Scientist: Which surface of the target, a helix-turn-helix domain containing protein, does this antibody Fv cover? Here are the sequences.

Target: MTKPKRPPTNAEFNAAVLDRVIAQAMPADQKGDEFTPADLVARGMTDGSARRFCTQEWKRGALSRRVGMSRLTRRRTWIYKVREGK

Starting design: VH: QVQLQESGPGLVKPSETLSLTCTVSGGYMVLADYSWIRQPPGKGLEWIGYIRPGGGTSYNPSLKSRVTISVDTAKNQFSLNLNSVTAADTAVYYCARQDVVFLPPRGEATLISVWGQGTPVTVSS VL: DIVMTQSPLSLPVTPGEPASMSCRSSQSLLHSNGNNYLDWYLQKPGQSPQLLIYLASNRASGVSDRFSGSGSGTNFTLKISRVEAEDVGVYYCMQNLQTPYTFGPGTKVDIK

In silico complex, binder last:
Amino acid sequence: MTKPKRPPTNAEFNAAVLDRVIAQAMPADQKGDEFTPADLVARGMTDGSARRFCTQEWKRGALSRRVGMSRLTRRRTWIYKVREGK
Amino acid sequence: QVQLQESGPGLVKPSETLSLTCTVSGGYMVLADYSWIRQPPGKGLEWIGYIRPGGGTSYNPSLKSRVTISVDTAKNQFSLNLNSVTAADTAVYYCARQDVVFLPPRGEATLISVWGQGTPVTVSS
Amino acid sequence: DIVMTQSPLSLPVTPGEPASMSCRSSQSLLHSNGNNYLDWYLQKPGQSPQLLIYLASNRASGVSDRFSGSGSGTNFTLKISRVEAEDVGVYYCMQNLQTPYTFGPGTKVDIK
Repeated sequence: MTKPKRPPTNAEFNAAVLDRVIAQAMPADQKGDEFTPADLVARGMTDGSARRFCTQEWKRGALSRRVGMSRLTRRRTWIYKVREGK
Repeated sequence: QVQLQESGPGLVKPSETLSLTCTVSGGYMVLADYSWIRQPPGKGLEWIGYIRPGGGTSYNPSLKSRVTISVDTAKNQFSLNLNSVTAADTAVYYCARQDVVFLPPRGEATLISVWGQGTPVTVSS
Repeated sequence: DIVMTQSPLSLPVTPGEPASMSCRSSQSLLHSNGNNYLDWYLQKPGQSPQLLIYLASNRASGVSDRFSGSGSGTNFTLKISRVEAEDVGVYYCMQNLQTPYTFGPGTKVDIK
């Protein structure tokens, strides 16, 4: 989308719009280098400690987060990742 | 970037306790397991065990009656104690971080992704 | 305990040529999740081991694409497409399907 080209057909334009709508409406699955509080609980943390860790470190800017599908619960939730170069 | 550094005495008398400490810099300790691995001179690698901070330990059955691994998260350290050593315990001792890959739907894989430089320990009178 | 064996134990190589080595386990390393819990490490002379391959076929971050792993169940292969002088060292396979984690005896790769 960096420069104009021949005008798209209506079909090409509508397909591009639909792809963006679908991507915005369907959060991606959790990846292997990402985690949720439930993953930390499964590894031995209490639920309260796991949630506080994720929230506090996200607020400090050490973790990033996105909405996604948890591998364990299969529900939409905040999914966390350690920011690169920490 | 995670870095690991072993420290402790390089010479231990028979029947005494070998004590080593690994200092961890970088990363979050709660997101990994921490292990000790040793290598006798000219020989292969032997996994000693790991500790999961906030969780339990797992030890090689060949050593489990003599070994303790512990963690001090406030100091970013984990330690190895091996009791009643003999000449057979002479080796280079490595500390290591085992990173976790979360596999759907409920699996984990562990990767020994970062190793310390190793510290030689000799058991001799 | 899962016993790991490797062959050959000594592998003389010529720079520029391919190399291949095998690892065998006494039990299947294939988990019900579809993954083989087999890793490969390289220990260069005087250095700590470093991770090359995890889950049989995945290259670790920063590892050259000259290295590739394959296999399933009880038989695994590590290949180097074009050997370089820096590839000298001992290559260990390790299973982490169940504790105690166990290493193979190593394949020593050396320049011929």

Colleague: It covers a hydrophobic patch around target F35 and F53, the helical residue R43, and loops bearing G32 and R71, all through heavy-chain contacts. Numbering runs sequentially along each chain. All structures and outcomes here are computed predictions, untested by experiment.

Scientist: Does heavy-chain L31M + F102R bind less or more avidly than the starting design?

Colleague: Less avidly, by prediction. Heavy-chain L31 and F102 both rest against target F35, and a charged arginine probably suits that spot poorly. The candidate cannot be placed reliably, so its contacts are unknown.

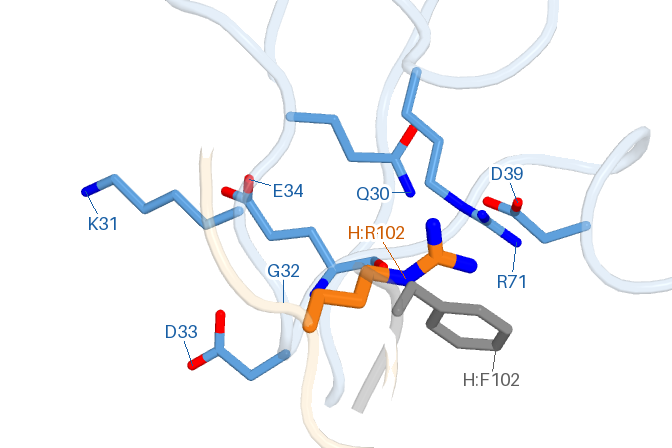
Heavy-chain F102R is overlaid on the earlier pose, old side chain gray and new orange, with target residues including G32, D39 and R71 blue. Each close-up shows one of several predicted models, with close polar atoms joined by dashes; the description keeps to bonds found in a majority of the models.

Scientist: Which way does heavy-chain V30F + G107I shift affinity?

Colleague: Downward, in the model. Heavy-chain V30 touches target F53, and the heavy-chain G107 backbone hydrogen-bonds to target R71. Either larger side chain might crowd its site, but no dependable structure confirms that.

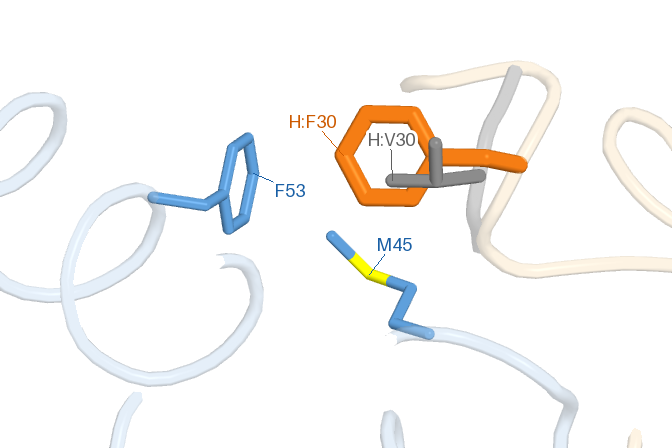
Heavy-chain V30F appears beside target M45 and F53.

Scientist: Does heavy-chain L31A + F102L reduce affinity?

Colleague: Yes, predicted affinity falls. Both replacements shrink side chains that cover target F35, suggesting that hydrophobic character alone is insufficient, though the new arrangement is uncertain.

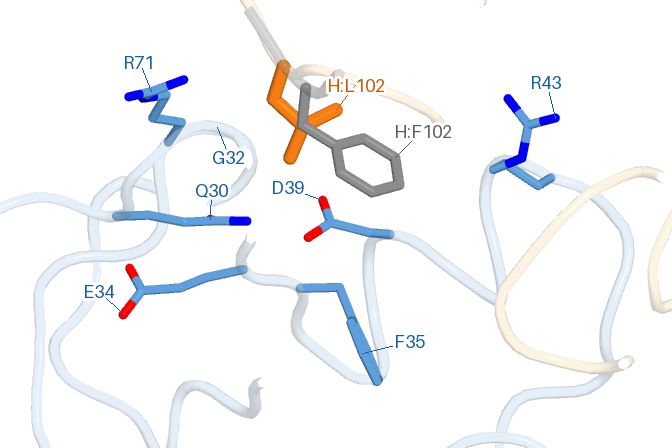
Heavy-chain F102L is shown with target F35, D39, R43 and R71.

Scientist: Does heavy-chain R52W + F102N bind less or more avidly?

Colleague: Less avidly, the model suggests, with no trustworthy pose. Replacing heavy-chain R52 removes a like charge near target R43, but losing the heavy-chain F102 ring may outweigh any relief.

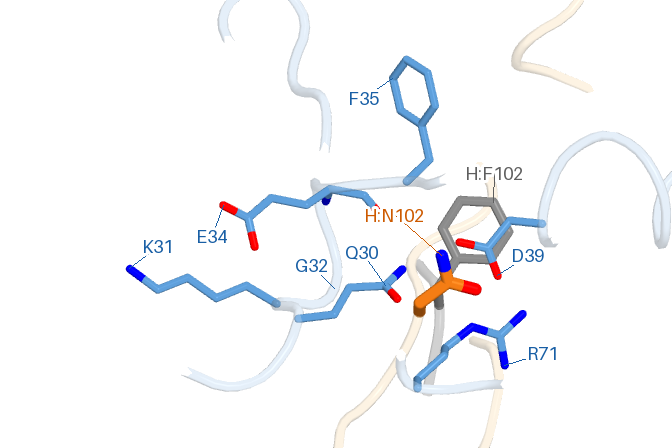
Heavy-chain F102N is overlaid on the earlier pose near target F35, D39 and R71.

Scientist: Predict how heavy-chain L31D + A32G shifts affinity.

Colleague: Downward; it is expected to drop. Heavy-chain A32 only grazes target R43, while heavy-chain L31 meets target F35. The new contacts are unresolved, but burying aspartate against that ring would probably be costly.

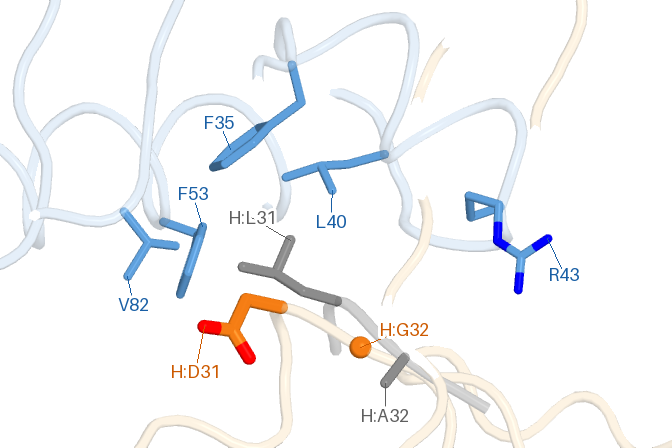
Heavy-chain L31D + A32G appears with target F35, L40, R43 and F53.

Scientist: Does heavy-chain F102Y + R106Y reduce affinity?

Colleague: No, predicted affinity stays about level, so the starting design remains the running best. Heavy-chain Y102 loses target F35 but keeps the backbone bond to target G32 and packing against D39, R43 and R71. An aromatic ring apparently preserves enough. Heavy-chain position 106 remains peripheral.

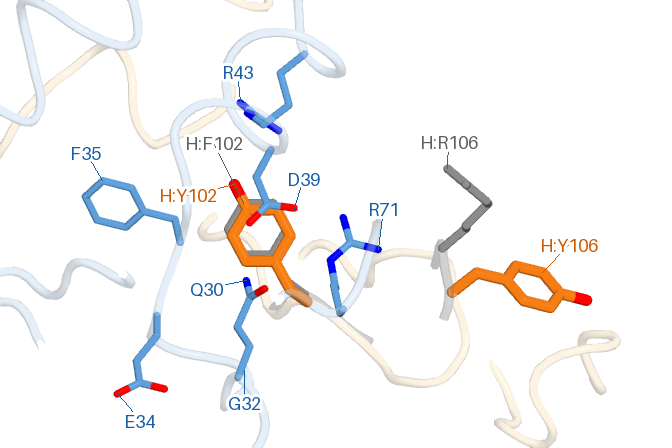
Heavy-chain F102Y + R106Y is shown with target G32, F35, D39, R43 and R71.

Scientist: Does heavy-chain V30I + G54F bind less or more avidly?

Colleague: More avidly, by prediction, and it becomes the running best. Where valine reached only target F53, heavy-chain I30 also meets target L40, R43 and M45, and its backbone hydrogen-bonds to R43. Heavy-chain F54 lies against target G44, which glycine merely brushed. Fuller packing probably helps, though neither replacement is isolated.

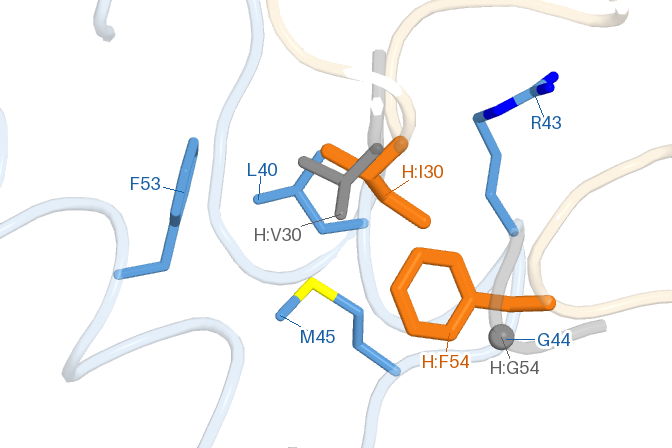
Heavy-chain V30I + G54F appears with target L40, R43, G44, M45 and F53.

Scientist: Which way does heavy-chain I30Y + V100Q shift affinity?

Colleague: Sharply downward, in the model. Tyrosine may be too bulky for the niche heavy-chain I30 fills, and polar glutamine replaces a valine nestled against target R43. Without a reliable pose, both explanations are tentative.

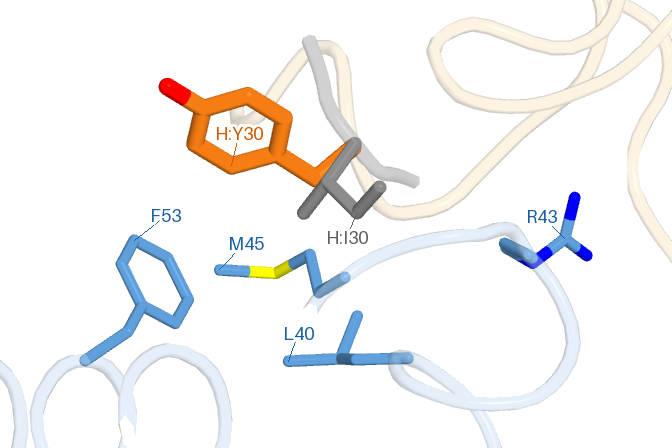
Heavy-chain I30Y is drawn among target L40, R43, M45 and F53.

Scientist: Does heavy-chain I30Y + F54G reduce affinity?

Colleague: Yes, computed affinity drops. The ring covering target G44 is gone, and the placement is uncertain. Every candidate with an aromatic at heavy-chain 30 has fared worse, suggesting a shape mismatch.

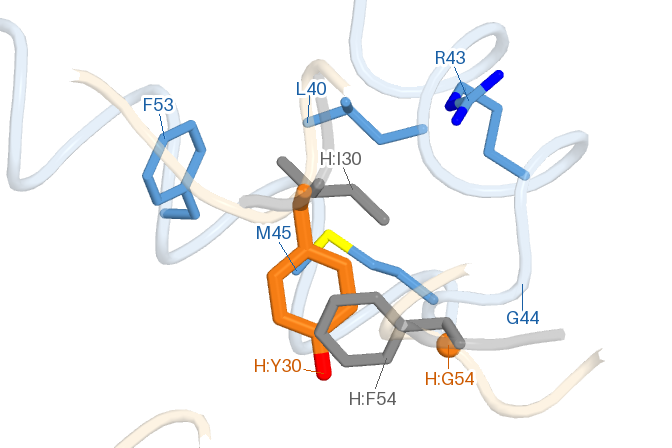
Heavy-chain I30Y + F54G appears with target L40, G44, M45 and F53.

Scientist: Does heavy-chain Y28S + P105Y bind less or more avidly?

Colleague: Less avidly, as modelled. Heavy-chain Y28 contacts target F53, E57, L63 and V82 and hydrogen-bonds to E57; serine keeps only F53. Heavy-chain L31 gains target F53, but heavy-chain I30 loses target L40, and heavy-chain I30 and A32 lose their backbone bonds to target R43. The tyrosine may therefore brace the whole loop. Heavy-chain position 105 loses its faint contacts.

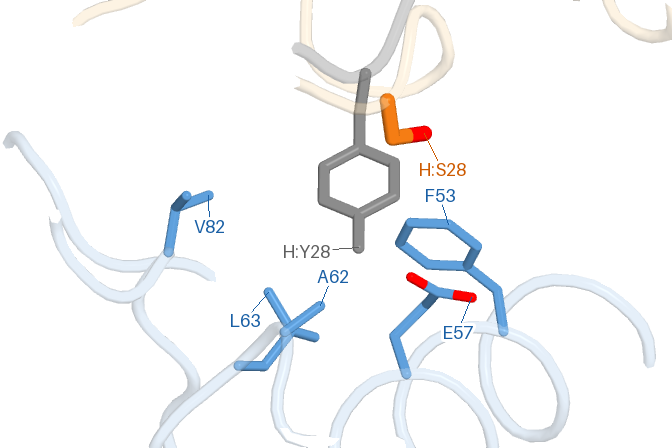
Heavy-chain Y28S is shown with target F53, E57, L63 and V82.

Scientist: Predict how heavy-chain L31T + R106Y shifts affinity.

Colleague: Downward is the prediction, without a settled pose. Heavy-chain R106Y appeared in a neutral candidate earlier, so suspicion falls on threonine, shorter and more polar than the leucine against target F35.

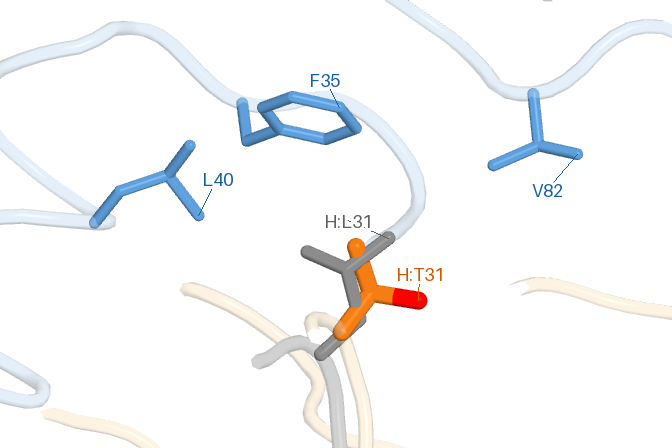
Heavy-chain L31T appears beside target F35, L40 and V82.

Scientist: Does heavy-chain F54L + G107R reduce affinity?

Colleague: No, computed affinity is about unchanged, and the running best stands. Heavy-chain L54 keeps target G44 and adds M45, while heavy-chain R107 loses the backbone bond to target R71. These effects may cancel, or both may be small.

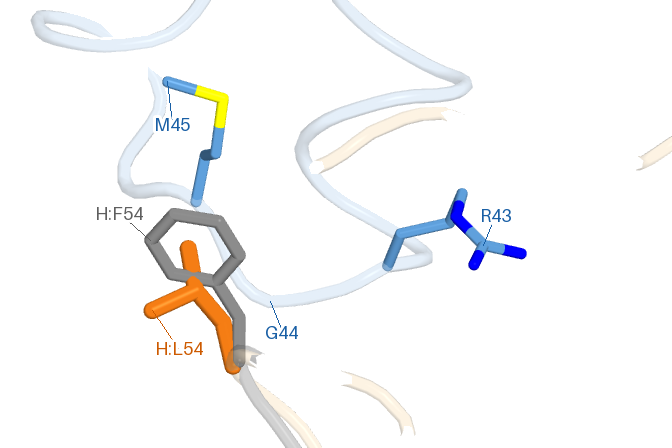
Heavy-chain F54L is drawn with target R43, G44 and M45.

Scientist: Does heavy-chain D99P + V101I bind less or more avidly?

Colleague: More avidly, by prediction, and both replacements carry forward. The contacts don't explain it: heavy-chain 99 has no stable target contact either way, and heavy-chain 101 still meets target G32. Proline might stiffen the loop in a useful shape.

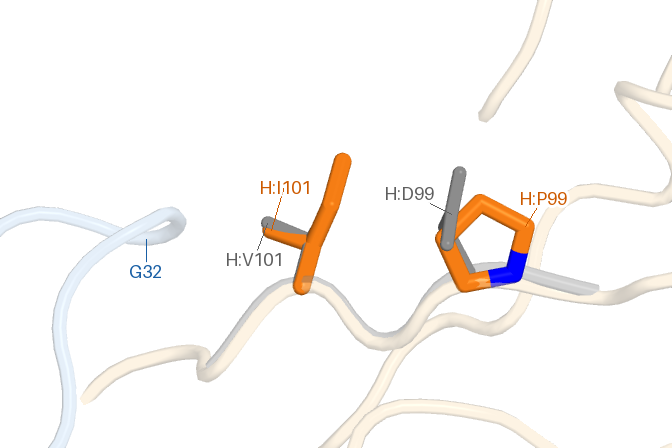
Heavy-chain D99P + V101I appears with target G32.

Scientist: Which way does heavy-chain L31F + G107D shift affinity?

Colleague: Steeply downward, in the model. Heavy-chain F31 adds target L40, F53 and V82 to its F35 contact, but heavy-chain I30 loses target L40, M45 and its bond to R43. The ring seems to displace its neighbour. Heavy-chain D107 keeps the backbone bond to target R71, though its charge could also matter.

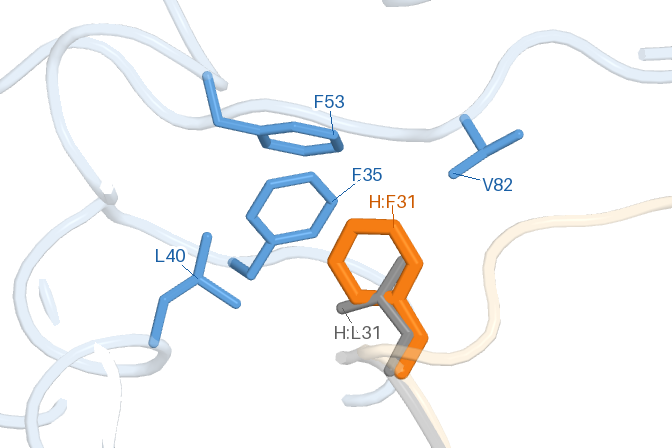
Heavy-chain L31F is shown among target F35, L40, F53 and V82.

Scientist: Does heavy-chain F102M + R106K reduce affinity?

Colleague: Yes, predicted affinity declines. Heavy-chain M102 contacts target G32, D39 and R71 but loses F35 and R43. In the running best, heavy-chain R106 makes a backbone bond to target R71 and leans on L72; lysine only skims both. Either loss could contribute.

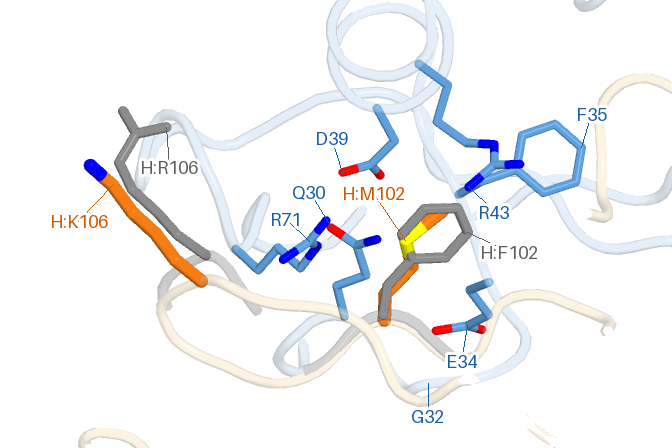
Heavy-chain F102M + R106K appears with target G32, F35, D39, R43 and R71.

Scientist: Does heavy-chain A32L + G55R bind less or more avidly?

Colleague: Far less avidly, as modelled. Heavy-chain 32 loses its backbone bond to target R43, perhaps because leucine needs more room. Heavy-chain R55 makes no lasting contact, and its charge may be unwelcome where glycine grazed target R43.

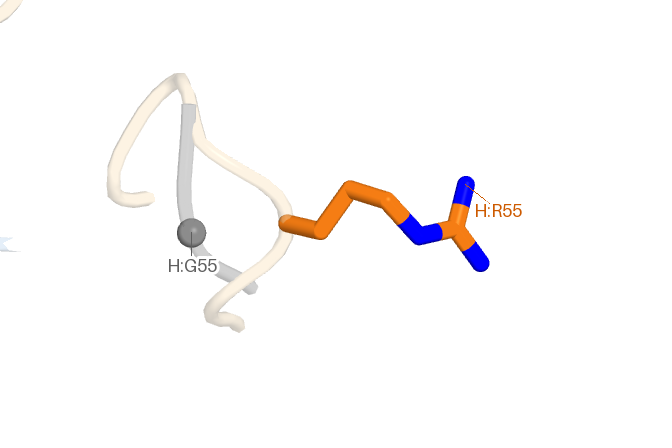
Heavy-chain G55R is shown with the old binder overlaid on the new pose and no target residue close enough to draw.

Scientist: Predict how heavy-chain T57A + G107S shifts affinity.

Colleague: Upward; predicted affinity rises, making this the running best. The contacts offer no explanation: heavy-chain 57 has no steady target partner before or after, and heavy-chain S107 keeps glycine's backbone bond to target R71.

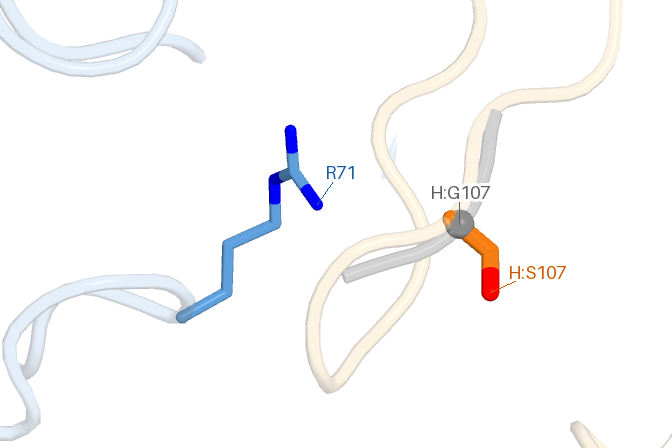
Heavy-chain G107S appears beside target R71.

Scientist: Which design is best overall?

Colleague: The one carrying heavy-chain V30I + G54F + T57A + D99P + V101I + G107S, with the light-chain sequence unchanged. It is predicted to bind far better than the start, with moderate confidence in its interface.

Final design: VH: QVQLQESGPGLVKPSETLSLTCTVSGGYMILADYSWIRQPPGKGLEWIGYIRPFGGASYNPSLKSRVTISVDTAKNQFSLNLNSVTAADTAVYYCARQPVIFLPPRSEATLISVWGQGTPVTVSS VL: DIVMTQSPLSLPVTPGEPASMSCRSSQSLLHSNGNNYLDWYLQKPGQSPQLLIYLASNRASGVSDRFSGSGSGTNFTLKISRVEAEDVGVYYCMQNLQTPYTFGPGTKVDIK

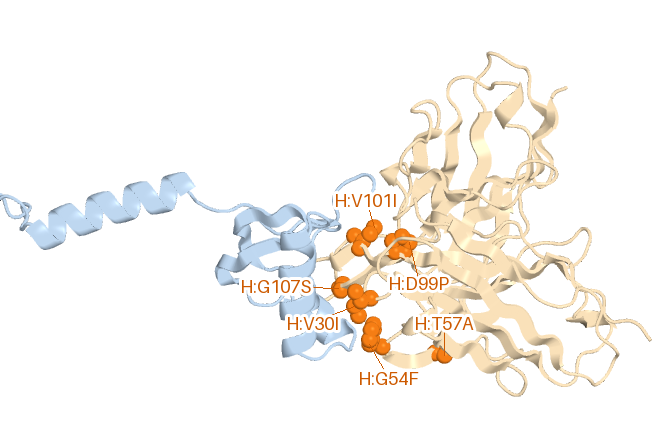
The final complex shows the target pale blue, the binder pale orange and side chains differing from the start as orange spheres.

Scientist: What does this target want from a binder?

Colleague: The predictions favor closely fitted heavy-chain side chains on the hydrophobic patch: tyrosine at 28, which also hydrogen-bonds to target E57 and R60, isoleucine at 30 and leucine at 31. They favor an aromatic at heavy-chain 102 and a hydrophobic residue at heavy-chain 54, over target G44. Target R43 is held by backbone bonds from heavy-chain I30 and A32 and salt bridges from heavy-chain D33 and E108. Target R71 bonds to the backbone of the third heavy-chain binding loop, which fares best with P99, I101 and S107.

Because replacements come in pairs, single-position lessons are inferences. The predictions argue against aromatics at heavy-chain 30, departures from leucine at 31, losing the ring at 28 or 102, and adding bulk at 32 together with positive charge at 55.